# Substitutions in a minibinder against a Pagevirus HNH homing endonuclease

The target is an HNH homing endonuclease from Pagevirus, or possibly one domain of it.

Target sequence: MKKLTFEFNPAPKPNYKRSKPTAKERGKFSSETILNIHIRDNGKCVCCGSGRVEAVPHHVIFRSQGGTGTEDNGVLVCSPCHLWAHGRADGPNGEPFNEGRKWFENYREENLL

Starting binder sequence: QFLALFNFDFSAAESAKEFVRYLRRMIRELEKQGDDEQSRRIIRILRRMIRAFSRNGDDFFDQ

Predicted structure:
Amino acid sequence: MKKLTFEFNPAPKPNYKRSKPTAKERGKFSSETILNIHIRDNGKCVCCGSGRVEAVPHHVIFRSQGGTGTEDNGVLVCSPCHLWAHGRADGPNGEPFNEGRKWFENYREENLL
Amino acid sequence: QFLALFNFDFSAAESAKEFVRYLRRMIRELEKQGDDEQSRRIIRILRRMIRAFSRNGDDFFDQ
Repeated sequence: MKKLTFEFNPAPKPNYKRSKPTAKERGKFSSETILNIHIRDNGKCVCCGSGRVEAVPHHVIFRSQGGTGTEDNGVLVCSPCHLWAHGRADGPNGEPFNEGRKWFENYREENLL
Repeated sequence: QFLALFNFDFSAAESAKEFVRYLRRMIRELEKQGDDEQSRRIIRILRRMIRAFSRNGDDFFDQ
């Protein structure tokens, strides 16, 4: 997703990319990645199907643990299921609070990889 | 790929308002292509996304 006009700017190098991101910056989703995830997930929470989704997808592998800002590490979630993923509430069908993180990791392995 | 049909540079957006402006432009382009089922689905998704970013998208752009 880039314009050809940008590449025709005179001397687009040498600081073309600024490639010194922190671990947090490496895990941030780009706007394009967020859009792609919303479209992939049909605008609905992948866990419960709710259309009341958060703007920023959930990082299945947490950013604090090296999770990347790539499409295969993001899923669209509603706020209740996002809380479940972090172990802060029971799941949408009464699942125990401490099973949500693994549920999303399994979802990623089965559907995104 | 859906995004390959559009020639937008989303990396230029620096705020939720700018990003929402790009999303609204995508809706207008889809409406120009006709009124088929796939376009209507994508427009619904984009409208939901606009609402979500209007609620709390500023957190995403506030680093």

The site centers on a target helix bearing I34, L35, H38 and I39, flanked by loops that include N42, V53, A55 and V56. The 63-residue binder has three helices and an N-terminal loop. Every structure here is modelled, and every gain, loss or neutral effect is computed rather than measured.

Each variant is built on and compared with the reference, the best design up to that point. Substituted positions always belong to the binder.

## A4R

A4, in the N-terminal loop, has no persistent contact with the target. The A4R mutant is predicted to bind less well and is dropped. Arginine finds no partner either, so the contacts do not explain the loss.

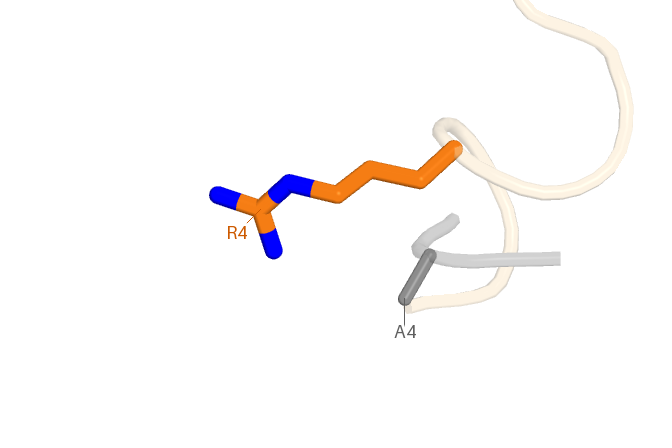
A4R is shown with the old binder laid onto the new pose and no target residue close enough to draw; close-ups color the old side chain gray, the new one orange and target residues blue. Each close-up shows one of several predicted models, with close polar atoms joined by dashes; the discussion ignores those that don't recur across predictions.

## F2M

F2, in the same loop, rests against target I39. If tested, F2M should come out behind the reference, so phenylalanine stays. Methionine does not keep the contact, and a flexible chain may suit this position less well than an aromatic ring.

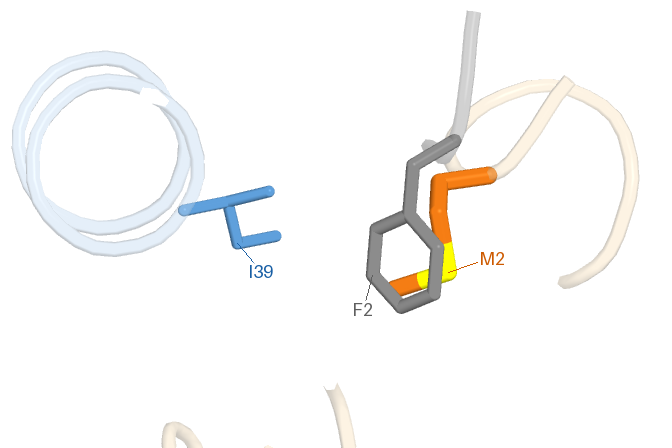
F2M is shown with target I39.

## N7E

Loop residue N7 grazes target K3. N7E is predicted to be detrimental to binding and is set aside. Glutamate lies against target T5 but forms no salt bridge with the nearby lysines, so its charge may carry a cost without a return.

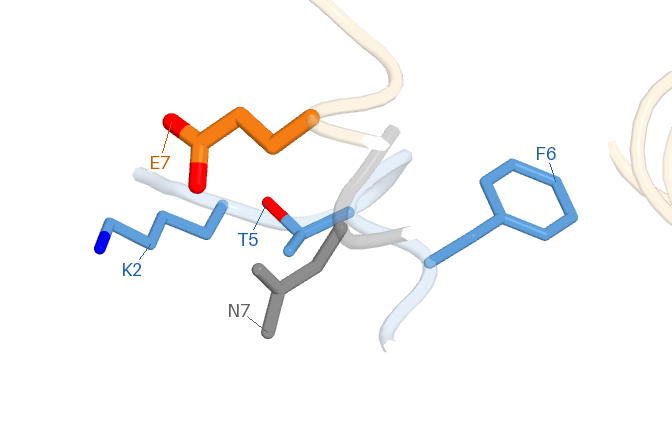
N7E is shown with target K2, T5 and F6, the old binder laid onto the new pose.

## N7Q and F61L

N7 lightly touches target K3, as F61 in helix 3 does target S31. Following both substitutions, the modelled complex is about equally stable, and the reference stands.

Neither new residue holds a contact. Binder Q63 gains a backbone hydrogen bond from target F29 and contacts with target F29 and V56, while binder I45 loses target G43 and binder F60 loses target K28 and V56. These changes may offset one another. Tolerance of glutamine hints that charge is the difficulty with N7E, though F61L clouds the comparison.

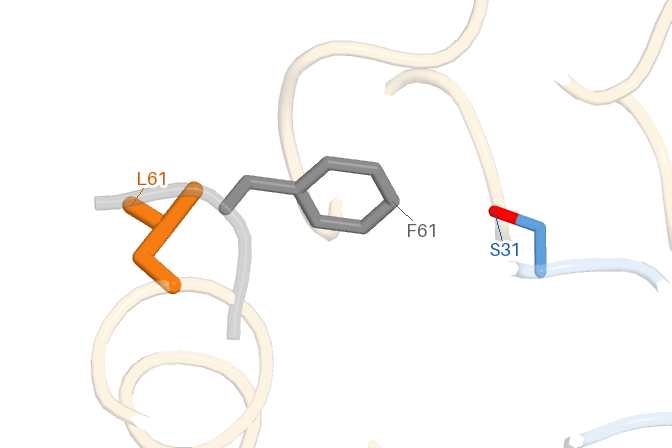
F61L is shown with target S31.

## I45F and M49I

Both positions lie in helix 2, where I45 sits against target H38, I39, N42 and G43, and M49 against target L35 and H38. Predicted binding is greatly diminished in this double mutant, which is rejected.

The variant cannot be placed reliably on the target. A bulky ring at 45 could crowd the target helix, and a β-branched residue at 49 could lack the reach of methionine, but their effects cannot be separated.

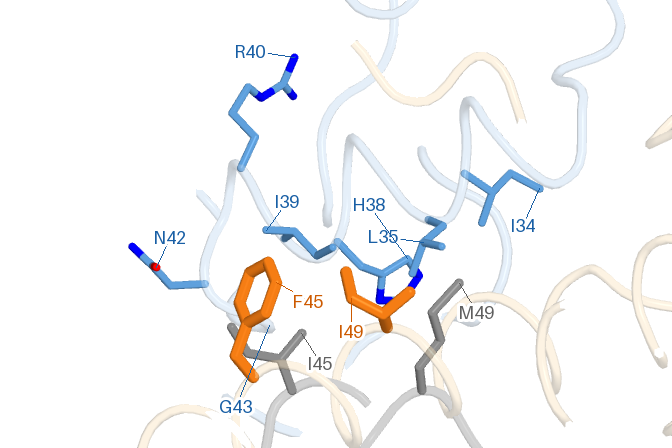
I45F and M49I are shown on the earlier design's pose with target residues including L35, H38, I39 and N42.

## R25E

R25, in helix 1, makes no lasting target contact. On testing, R25E is expected to come out ahead, and it becomes the reference. Glutamate also lacks a contact in this model, leaving the gain unexplained by the interface. The charge reversal might improve the binder's internal or long-range electrostatics.

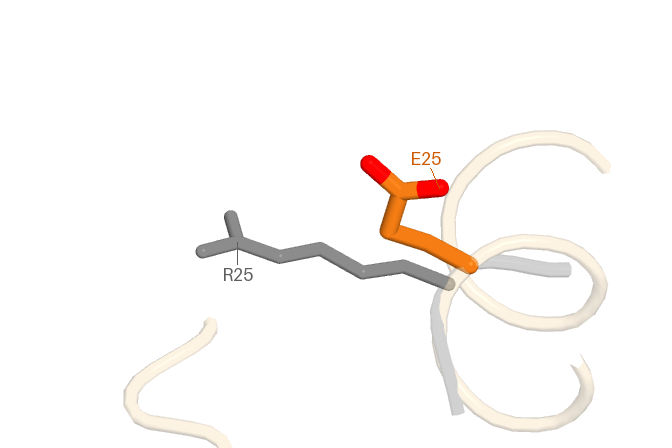
R25E is shown with no target residue near enough to draw.

## L23Y and I42V

L23 in helix 1 brushes target L35, and I42 in helix 2 lies against target I39. Applied together, the substitutions are predicted to be severely detrimental to binding, and neither is kept.

No dependable bound arrangement emerges. Tyrosine may be too large and polar for the space near target L35, while valine shortens a hydrophobic side chain at the interface. Either or both could be responsible.

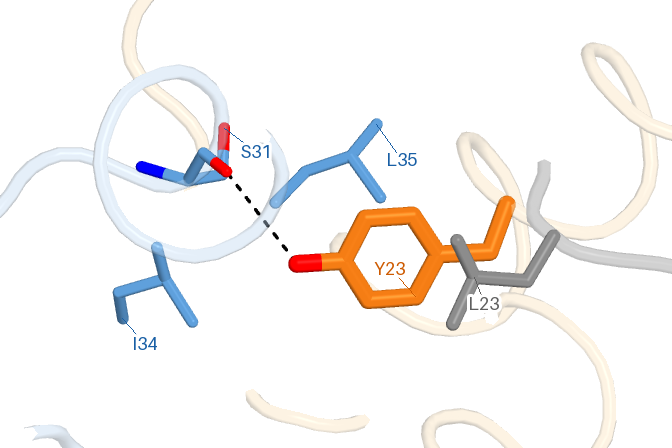
L23Y is shown with target S31, I34 and L35.

## I42V and R55N

I42 contacts target I39. R55, also in helix 2, hydrogen-bonds to the backbone of target V53 and lies against target R52 despite their like charges. Following this pair, the complex is predicted to be less stable, so the reference is retained.

Both new side chains lose their target contacts, which probably outweighs any relief of charge repulsion. The milder loss with I42V present again suggests that L23Y contributes to the previous result.

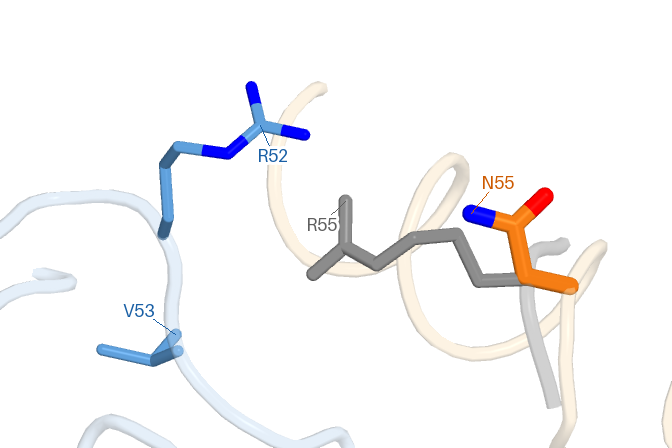
R55N is shown with target R52 and V53.

## Q1M

The terminal Q1 makes glancing contact with target E32 and N36. Predicted binding is preserved in the Q1M mutant, which is not adopted. Methionine has no regular partner, and binder M49 loses a contact with target I34. The contacts involved appear to contribute little.

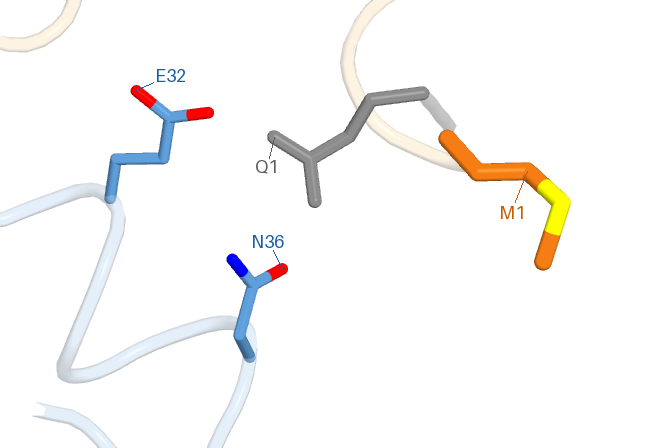
Q1M is shown with target E32 and N36.

## F2Y and L46V

F2 rests on target I39, and L46 in helix 2 only skims target L35. If tested, this variant should come out level with the reference, which remains in place.

Valine keeps the light contact, while tyrosine loses target I39. Loss of that contact is therefore unlikely to be the whole explanation for F2M. Aromatic character may matter more, although L46V could mask a cost.

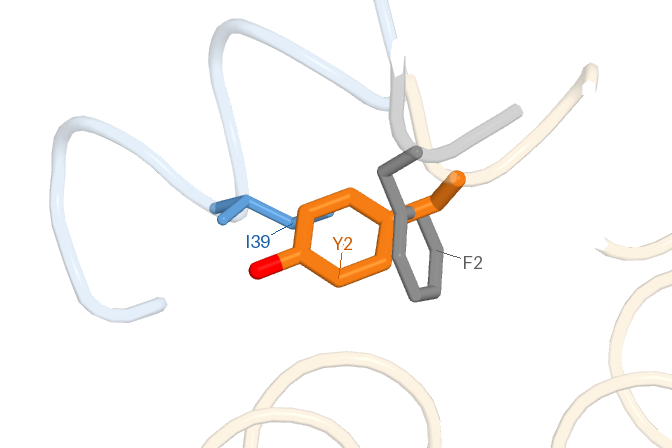
F2Y is shown with target I39, the old binder laid onto the new pose.

## A52M and N56M

A52 in helix 2 sits against target A55, which N56 in the following loop just reaches. The pair is predicted to be beneficial for binding, and both substitutions enter the reference.

M52 keeps the contact with target A55, M56 grazes target A55 and V56, and the pose shifts. Binder F10 gains contact with target E32, and binder Q63 forms a backbone hydrogen bond with target R63. Binder R48 gives up its hydrogen bond to the target N42 backbone and its contact with target G43, but also escapes the like charge of target K44. Longer nonpolar side chains plausibly suit this hydrophobic loop, though the gain cannot be assigned to either one or separated from the shift.

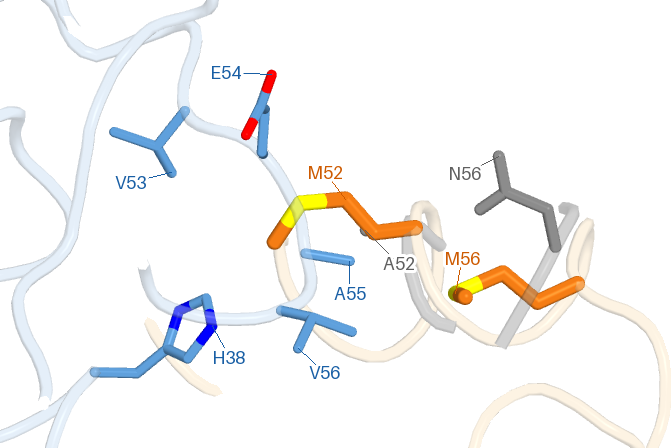
A52M and N56M are shown with target H38, V53, E54, A55 and V56, the old binder laid onto the new pose.

## L3F and F10T

In the N-terminal loop, L3 contacts target L35 and I39, and F10 contacts target E32. Following both changes, the computed stability of the complex is about the same, and neither is carried forward.

In a shifted pose, F3 lies against target L35 and N36, and T10 forms a backbone hydrogen bond with target S31. The loop seems able to trade one set of contacts for another.

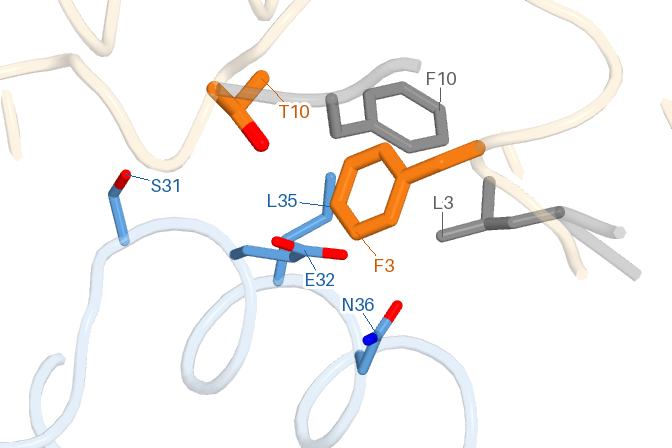
L3F and F10T are shown with target S31, E32, L35 and N36, the old binder laid onto the new pose.

## E18L and E25D

In helix 1, E18 has no regular target partner, while E25 now touches target F6. This double mutant preserves predicted binding and leaves the reference unchanged.

Neither new residue contacts the target, the pose moves, and binder L3 picks up target E32. The result is consistent with charge at position 25 mattering more than the contact with target F6.

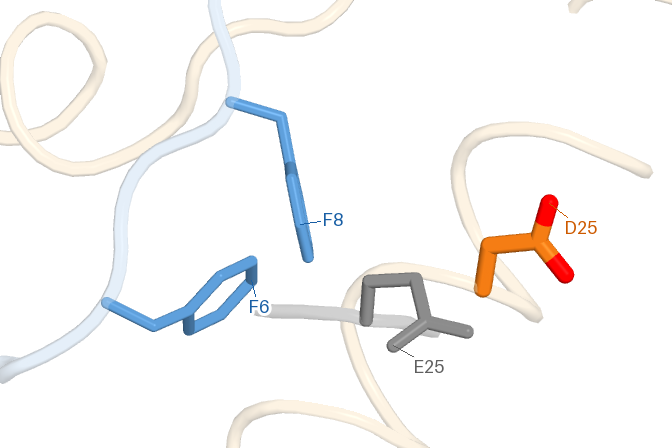
E25D is shown with target F6 and F8.

## Q33R and R48K

Q33 in helix 1 lies against target L4, and R48 in helix 2 lightly touches target N42 and G43. If tested, the pair should finish even with the reference, and it is not taken up.

R33 loses its contact, whereas K48 hydrogen-bonds to the backbone of target G43 and G51. The pose shifts, and binder L3 again meets target E32. The new bonds may merely compensate for the lost contact, or be worth little in competition with water.

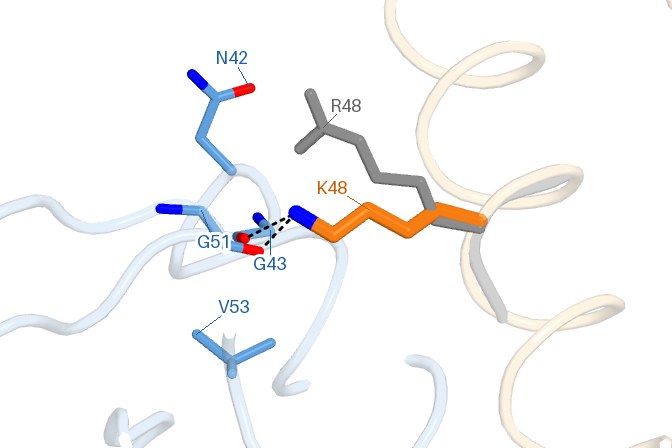
R48K is shown with target N42, G43, G51 and V53.

## L5M and R48H

Loop residue L5 grazes target K3, and R48 skims target N42 and G43. Applied to this binder, the pair is predicted to be neutral for binding, so the reference holds.

M5 has no lasting contact, H48 brushes target G51 and V53, and binder L3 reaches target E32 in a shifted pose. Position 48 appears to accept several polar side chains.

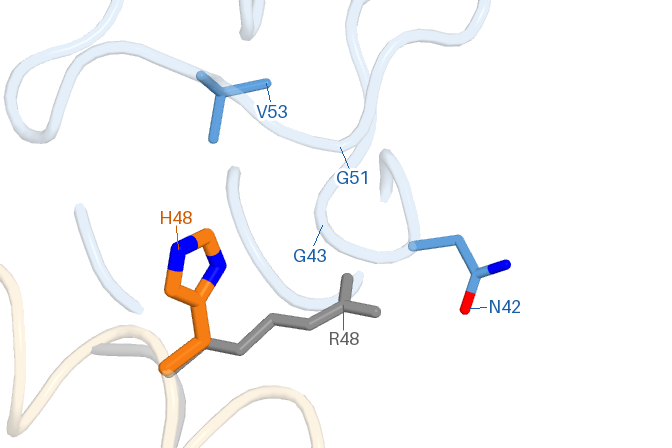
R48H is shown with target N42, G43, G51 and V53.

## R21L

R21 in helix 1 has only marginal contact with target F8. Following R21L, the complex is predicted to be equally stable, and arginine stays. Leucine does not engage the target, suggesting that this position is peripheral.

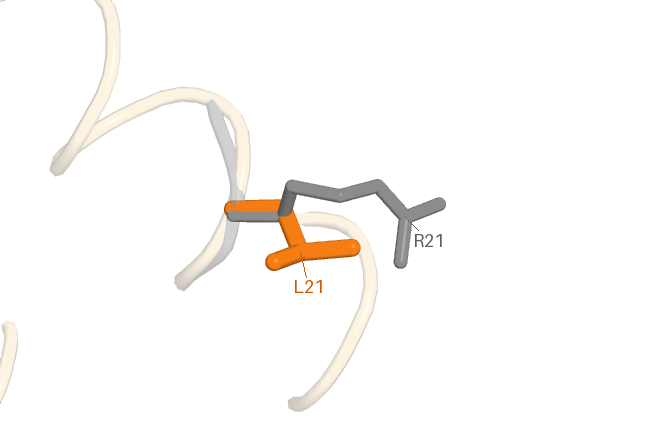
R21L is shown with no target residue close enough to draw.

## Q1S and F60D

Q1 has no persistent contact in the current reference, and F60 in helix 3 only brushes target I34 and V56. Predicted binding is enhanced in this double mutant, which becomes the reference.

S1 lightly touches target E32 and N36, and D60 grazes target V56. Binder L3 gains target E32, and binder Q63 hydrogen-bonds to the backbone of target F29. Both of those gains also occur in neutral variants, so they are weak explanations. Replacing an underused hydrophobic ring with a polar group may help, but neither substitution is isolated.

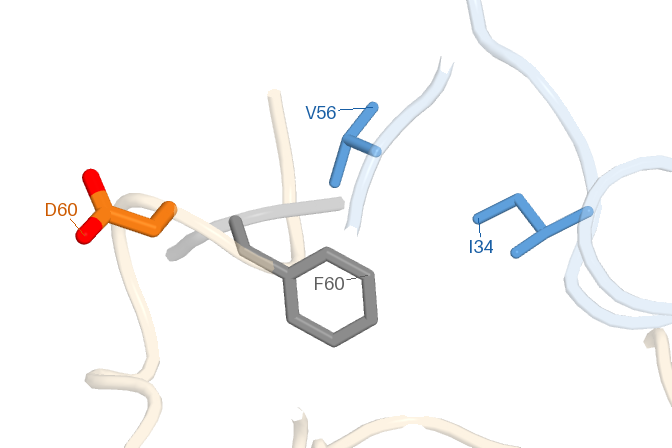
F60D is shown with target I34 and V56.

## E14R

Loop residue E14 has no regular contact with the target. If tested, E14R should come out level with the reference, and it is not retained. Arginine also finds no partner, so the charge here seems to matter little.

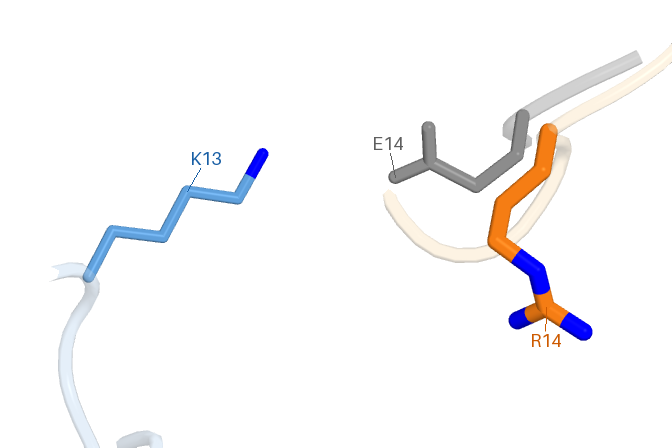
E14R is shown with target K13.

## The resulting design

The best design carries Q1S, R25E, A52M, N56M and F60D. It is predicted to bind far better than the starting design, and its interface is modelled with confidence.

Final binder sequence: SFLALFNFDFSAAESAKEFVRYLREMIRELEKQGDDEQSRRIIRILRRMIRMFSRMGDDDFDQ

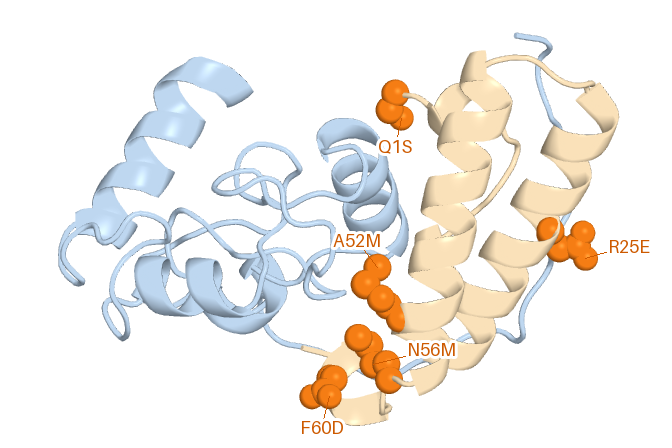
The whole final complex is shown with the target pale blue, the binder pale orange and side chains that differ from the start as orange spheres.

## What the predictions favor

The predictions favor hydrophobic cover over the target helix. Binder I45 and M49 meet target L35, H38 and I39, supported by binder F2, L3, F10, F19 and M26, with an aromatic residue apparently preferred at position 2. Binder F53 bridges target I34 and A55, and binder M52 covers target V53 and A55. Methionines at 52 and 56 are favored as a pair.

Polar contacts line the edges. Binder R41 hydrogen-bonds to target N42, binder D62 forms a salt bridge with target K28, and binder Q63 bonds to target F29 and R63. Binder N7 and Q33 hydrogen-bond to the backbone of target L4 and K2, respectively. Most of these contacts are not probed individually. Glutamate is favored over arginine at binder position 25, as is the combination of S1 and D60, while positions 14, 21 and 48 appear permissive.

The predictions chiefly disfavor reshaping the side chains near target L35 and I39 with bulkier or shorter ones, as in I45F with M49I or L23Y with I42V. They also argue against I42V with R55N, methionine at position 2, and unpaired charges at positions 4 and 7 of the binder's N-terminal loop.